The target is a recombinase family protein from Kribbella.

Target sequence: MKLVHGDIMEIREKQKPYVAVYIRELPMMSASDFRRARDGLIRFGQSRGLKVDDIFEEKLESVPDAFTQMIAKLQAVKGNVLIIPGVHHLTGLGNHPMEVLAAFHSYGIEILIAGHVE

Starting nanobody binder, numbered sequentially along the chain: QVQLQESGGGLVQAGGSLRLSCAASGSIPGIPMMGWYRQAPGKQRELVAVIIGSVTFYADSVKGRFTISRDNAKNTVYLQMDSLRPEDTAVYYCNAKQKRGDPGQYWGQGTQVTVSS

Nothing here is measured: all structures and binding outcomes are computed predictions.

## Variant 1

Q: Binder Pro32 grazes target Tyr107, and Ile52 rests on target Ala103 and Phe104. Binder Lys97 lies against target Leu74, Gln75 and Tyr107 and hydrogen-bonds to Val77's backbone, while binder Arg100 has no steady partner. With P32G, I52L, K97G and R100P, does the binder become less sticky?

A: No, it is predicted to become stickier, and these swaps are kept. Leu52 adds target Tyr107, and Pro100 settles against target Tyr107 and Gly108. This packing may outweigh the lysine's lost contacts, though no swap is tested alone.

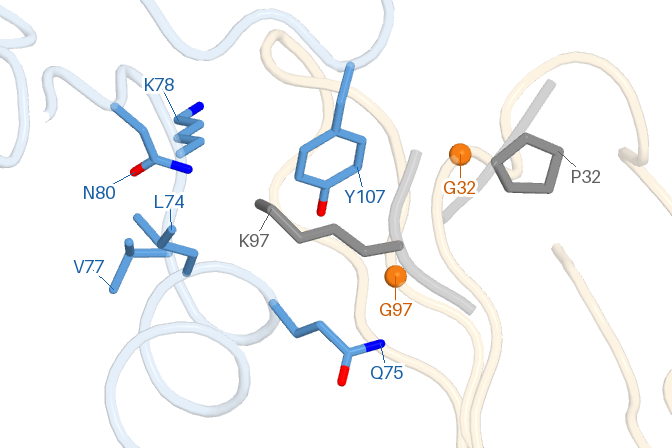
K97G and P32G, with old side chains gray, new ones orange, and target residues including Gln75, Val77 and Tyr107 blue. Dashes in these pictures mark polar contacts in a single prediction; the text follows the consensus of the predictions, so the two can differ.

## Variant 2

Q: Binder Phe57 sits against target Phe67, Val100 and Phe104, while Tyr58 skims target Pro64 and Thr68. Can I order F57M with Y58Q without risking binding?

A: No, predicted binding drops sharply, and the binder cannot be placed reliably. Losing both aromatic rings may leave this CDR2 stretch poorly supported.

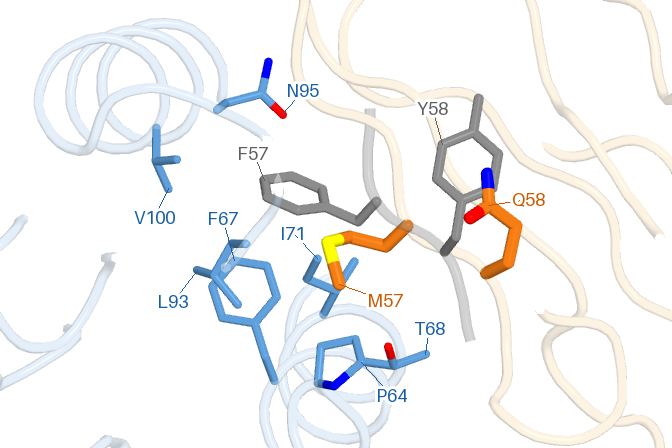
F57M and Y58Q, with target residues including Pro64, Phe67 and Val100.

## Variant 3

Q: Binder Val55 touches target Asn95, Glu99 and Ala103, and Pro100 touches target Tyr107 and Gly108. What is the expected effect of V55I with P100D?

A: They are expected to diminish binding greatly. No dependable pose emerges, but aspartate may bring an unwelcome charge where proline offers nonpolar packing.

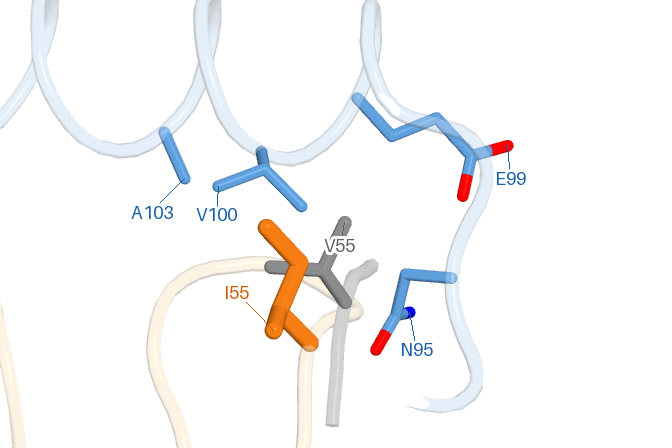
V55I beside target Asn95, Glu99, Val100 and Ala103.

## Variant 4

Q: Binder Gly32 brushes target Tyr107, and binder Asn95 hydrogen-bonds to target Gln75. Say we introduce G32W and N95Q: gain, loss or no real change?

A: A large predicted loss, with the binder's position uncertain. Tryptophan may crowd the site, or the longer glutamine may misalign the hydrogen bond.

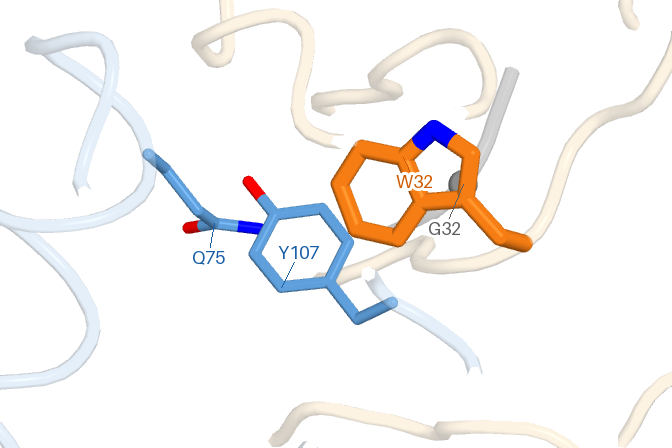
G32W beside target Gln75 and Tyr107.

## Variant 5

Q: Binder Tyr58 lightly touches target Pro64 and Thr68, and Pro100 rests on target Tyr107 and Gly108. Do Y58Q and P100S improve binding?

A: No, modelled binding is far worse, and the new contacts are unclear. Serine lacks proline's ring, so CDR3 may lose both packing and stiffness.

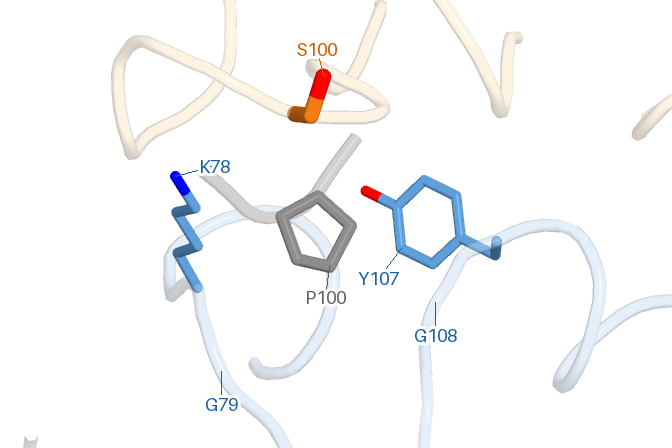
P100S with target Lys78, Gly79, Tyr107 and Gly108.

## Variant 6

Q: Binder Met33 meets target Gln75 and Tyr107, and Phe57 meets target Phe67, Val100 and Phe104. If M33H and F57I are the only differences from the best design so far, does binding stay the same?

A: No, it is predicted to fall steeply, leaving no trustworthy pose. Polar, rigid histidine may replace flexible methionine poorly, though either swap could contribute.

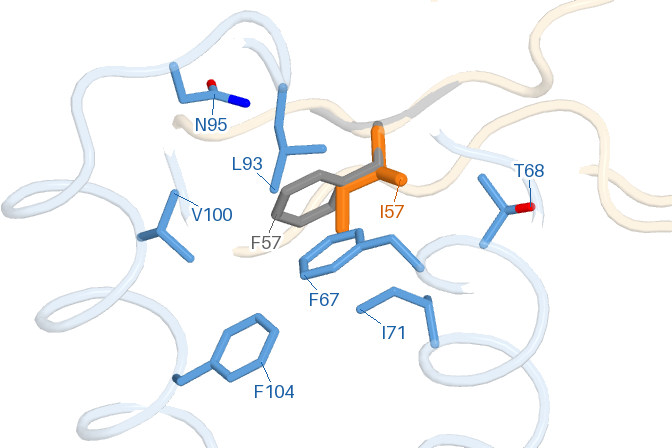
F57I laid onto the earlier design's pose, with target residues including Phe67, Ile71 and Phe104.

## Variant 7

Q: Binder Val50 leans on target Ile71, and Tyr58 grazes target Pro64 and Thr68. Do V50I and Y58H make the binder less sticky?

A: Yes, much less sticky in the prediction, with no clear placement. Isoleucine may overfill a snug spot, or histidine may support CDR2 less well than tyrosine.

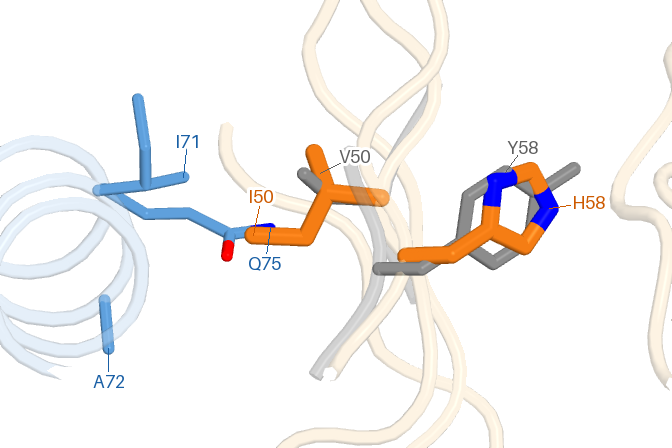
V50I and Y58H with target Ile71, Ala72 and Gln75.

## Variant 8

Q: Binder Leu52 nestles against target Ala103, Phe104 and Tyr107, while Ala59 just reaches target Thr68. Can I safely order L52N with A59P?

A: No, binding is expected to drop heavily, and the pose is unresolved. Asparagine probably suits this hydrophobic patch poorly, and proline may distort the backbone.

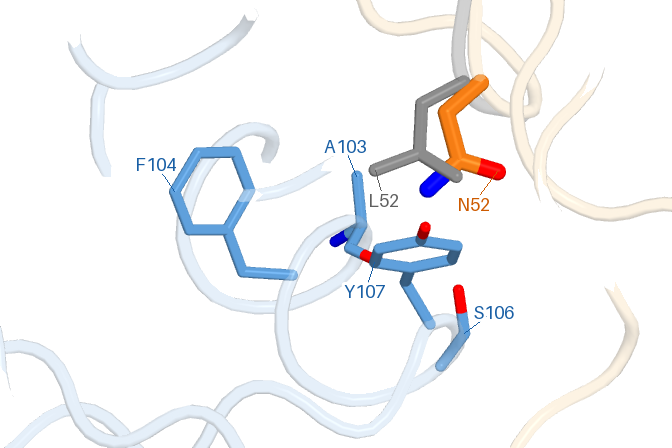
L52N laid onto the earlier design's pose, with target Ala103, Phe104, Ser106 and Tyr107.

## Variant 9

Q: Binder Gly32 skims target Tyr107, and Thr56's backbone hydrogen-bonds to target Asn95. Briefly, what should G32P with T56S do?

A: Expect much weaker binding, with no reliable modelled pose. The contacts do not explain this, since serine can make the same backbone bond and Pro32 occurs in the starting binder.

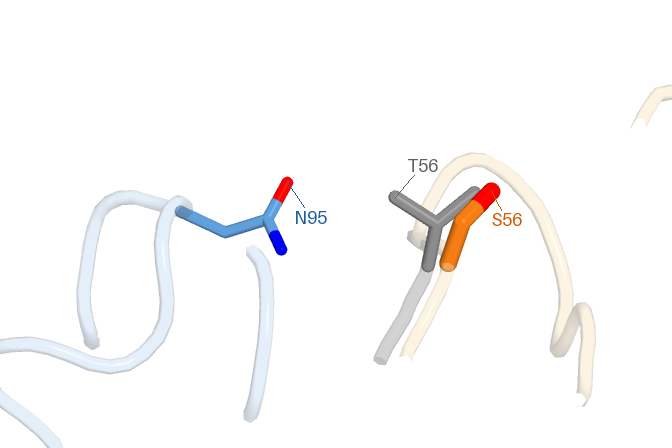
T56S beside target Asn95.

## Variant 10

Q: Binder Asn95 hydrogen-bonds to target Gln75, and Gly97 brushes target Gln75 and Tyr107. Suppose we make N95Y and G97T: gain, loss or neither?

A: A large computed loss, without a settled pose. Both swaps add bulk near target Gln75, where room may be scarce.

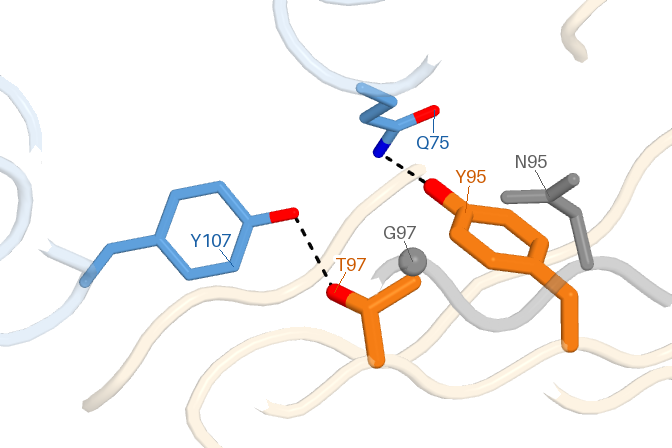
G97T and N95Y beside target Gln75 and Tyr107.

## Variant 11

Q: Binder Pro103 makes faint contact with target Lys78, as Gln105 does with target Gln75 and Ala76. Do P103G and Q105N improve binding?

A: Yes, predicted binding improves greatly, making this the best design so far. Gly103's backbone hydrogen-bonds to target Lys78, and Asn105 fits against target Gln75. Glycine's flexibility and the shorter amide side chain may together let CDR3 sit closer.

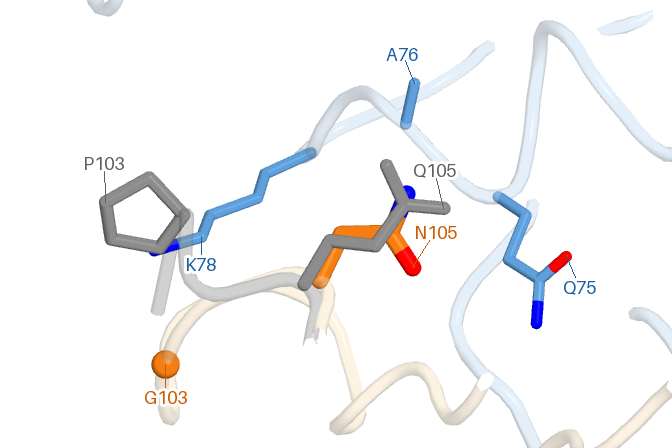
Q105N and P103G beside target Gln75, Ala76 and Lys78.

## Variant 12

Q: Binder Met33 touches target Gln75 and Tyr107, its backbone now hydrogen-bonding to Gln75, which binder Asn105 also contacts. With only M33F and N105T changed, does binding hold steady?

A: No, it is predicted to decrease sharply, and the placement becomes doubtful. A stiff ring and a branched threonine may fit badly around target Gln75.

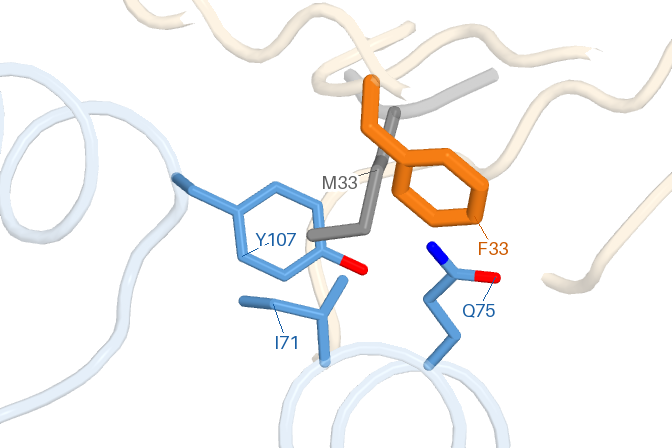
M33F beside target Ile71, Gln75 and Tyr107.

## Variant 13

Q: Binder Pro29 has no lasting target contact, while Phe57 lies against target Phe67, Leu93, Val100 and Phe104. Is the binder less sticky with P29S and F57I?

A: No, it is modelled as stickier, and both swaps carry forward. Ser29 stays unengaged, while Ile57 meets target Phe67 and Ile71. Binder Val55 gains target Val100, and Asp60 gains target Ser62 and Val63, suggesting that the smaller isoleucine lets CDR2 settle differently. This casts suspicion on M33H in variant 6, although the backgrounds differ.

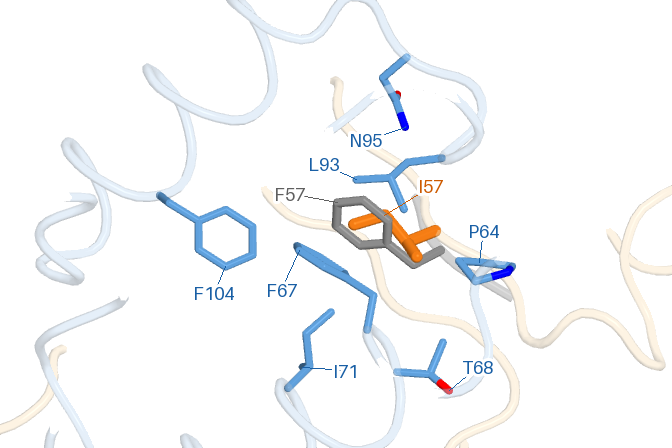
F57I with target residues including Phe67, Ile71, Leu93 and Phe104.

## Variant 14

Q: Binder Gly32 grazes target Tyr107, Met33 contacts target Gln75 and Tyr107, Gly53 has no steady partner, and Ile57 contacts target Phe67 and Ile71. Can I order G32A, M33I, G53N and I57F without worry?

A: No, predicted binding drops steeply. Ala32 presses on target Tyr107, Ile33 keeps methionine's partners, Asn53 brushes target Ser106, and Phe57 adds target Val100 and Phe104. However, binder Val55, Asp60 and Pro100 lose target Val100, Ser62 and Asn80, respectively. Local packing may come at the cost of the wider fit.

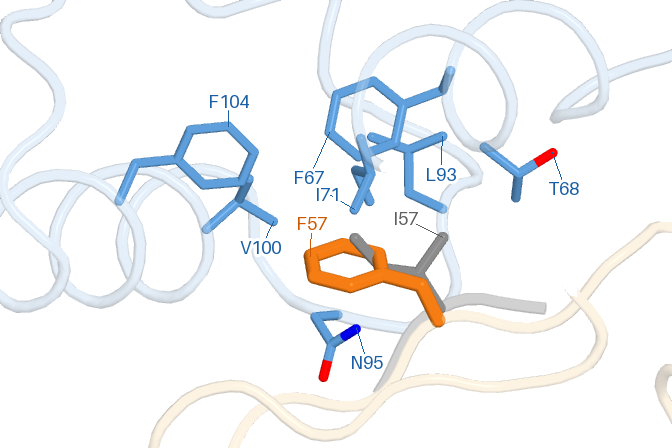
I57F with target residues including Phe67, Ile71, Val100 and Phe104.

## Variant 15

Q: Binder Val55 touches target Asn95, Glu99, Val100 and Ala103, and Gly104 skims target Lys78. What effect is expected from V55T with G104V?

A: Binding is expected to weaken greatly. Thr55 hydrogen-bonds to the backbone of target Glu99 but leaves target Val100, and Val104 finds no steady partner. Binder Gly103 loses its bond to target Lys78, and Pro100 loses target Gly79 and Asn80, suggesting that valine reshapes CDR3.

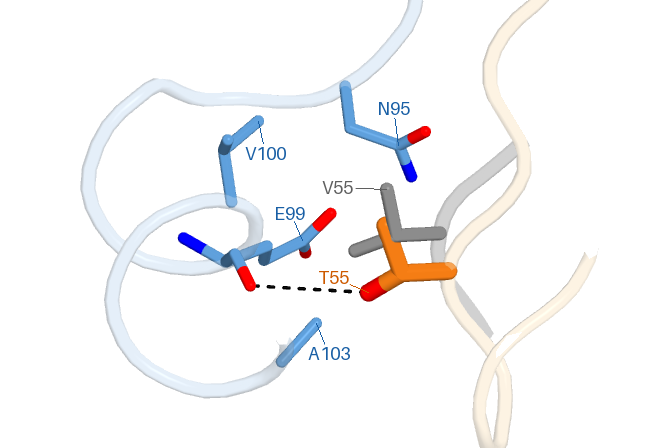
V55T beside target Asn95, Glu99, Val100 and Ala103.

## Variant 16

Q: Binder Ile57 rests on target Phe67 and Ile71, and Gly97 just reaches target Gln75 and Tyr107. Say we build in I57W and G97S: gain, loss or no change?

A: A large predicted loss. Ser97's contacts remain faint, Trp57 keeps only target Phe67, and binder Asp60 loses its packing on target Ser62 and Val63 and its bond to Asp65. Tryptophan may wedge this edge open, despite new framework contacts elsewhere.

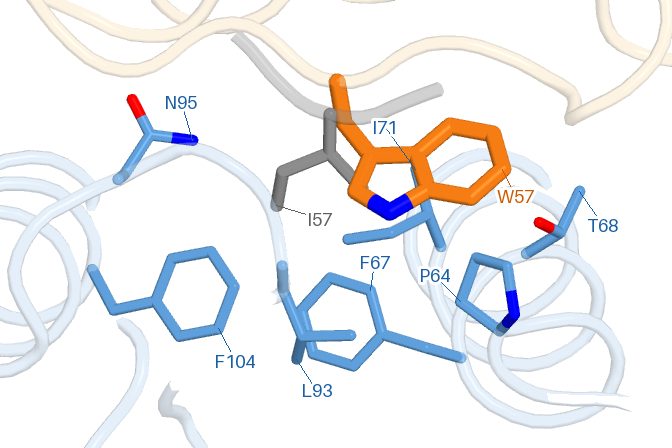
I57W with target residues including Pro64, Phe67 and Ile71.

## Variant 17

Q: Binder Tyr58 brushes target Pro64 and Thr68, while Pro100 sits against target Gly79, Asn80, Tyr107 and Gly108. Does Y58W with P100L improve binding?

A: No, computed binding is far worse. Trp58 stays peripheral, Leu100 merely grazes target Tyr107, and binder Asp60 loses target Ser62. Proline's compact shape probably matters more here than hydrophobicity alone.

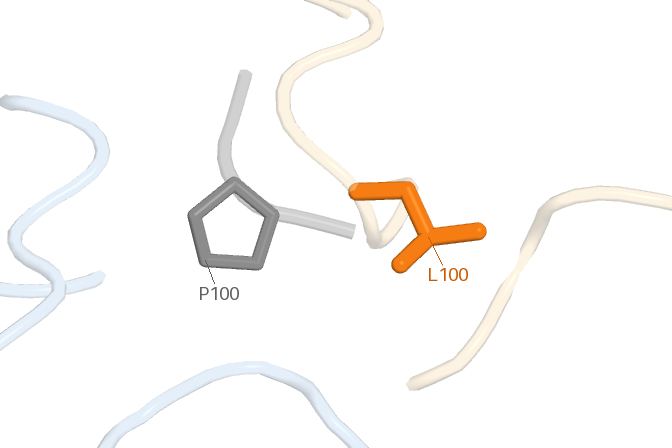
P100L, with the old binder laid onto the new pose and no target residue close enough to draw.

## Variant 18

Q: Binder Leu52 touches target Ala103, Phe104 and Tyr107, and binder Gln98's backbone hydrogen-bonds to that tyrosine. If only L52F and Q98V differ from the best design so far, is binding unchanged?

A: No, it is predicted to decrease greatly. Phe52 loses target Tyr107, Val98 only brushes it, and binder Gly103's bond to target Lys78 disappears. The ring may fit poorly, or branched valine may shift the CDR3 backbone.

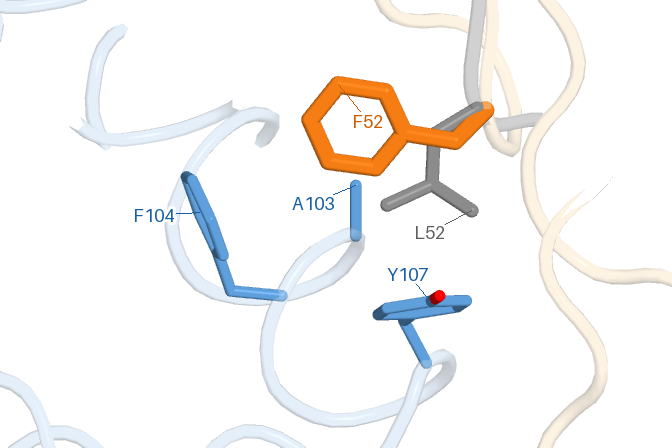
L52F beside target Ala103, Phe104 and Tyr107.

## What the predictions favor

Variant 13 is the overall best, predicted to bind far better than the start through a confidently modelled interface. It carries P29S, P32G, I52L, F57I, K97G, R100P, P103G and Q105N.

Final sequence: QVQLQESGGGLVQAGGSLRLSCAASGSISGIGMMGWYRQAPGKQRELVAVILGSVTIYADSVKGRFTISRDNAKNTVYLQMDSLRPEDTAVYYCNAGQKPGDGGNYWGQGTQVTVSS

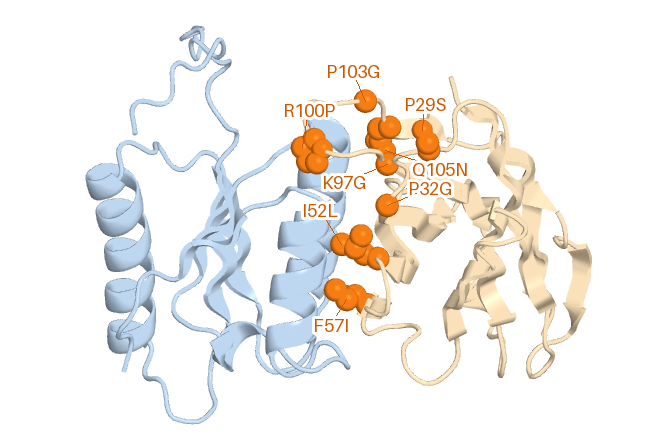
The final complex, with the target pale blue, the binder pale orange and side chains that differ from the start as orange spheres.

The predictions favor medium-sized, nonaromatic hydrophobic side chains against the target's helices. Binder Leu47 and Ile57 cover target Ile71 and its neighbors, Leu52 and Val55 gather around target Ala103, and Met33 spans target Gln75 and Tyr107.

In CDR3, they favor short amides at binder positions 95 and 105 for hydrogen bonding with target Gln75, proline at 100 for close packing, and glycine at 97, 103 and 104. The backbones of binder Thr56, Asp60, Gln98 and Gly103 should stay within bonding reach of target Asn95, Asp65, Tyr107 and Lys78, respectively.

Because the swaps come in groups, each single-position lesson is an inference. Still, the predictions argue against added bulk at binder positions 32, 95 and 97, aromatic rings at 33, 52 and 57, polar side chains at 52 and 55, and replacing Tyr58 or Pro100.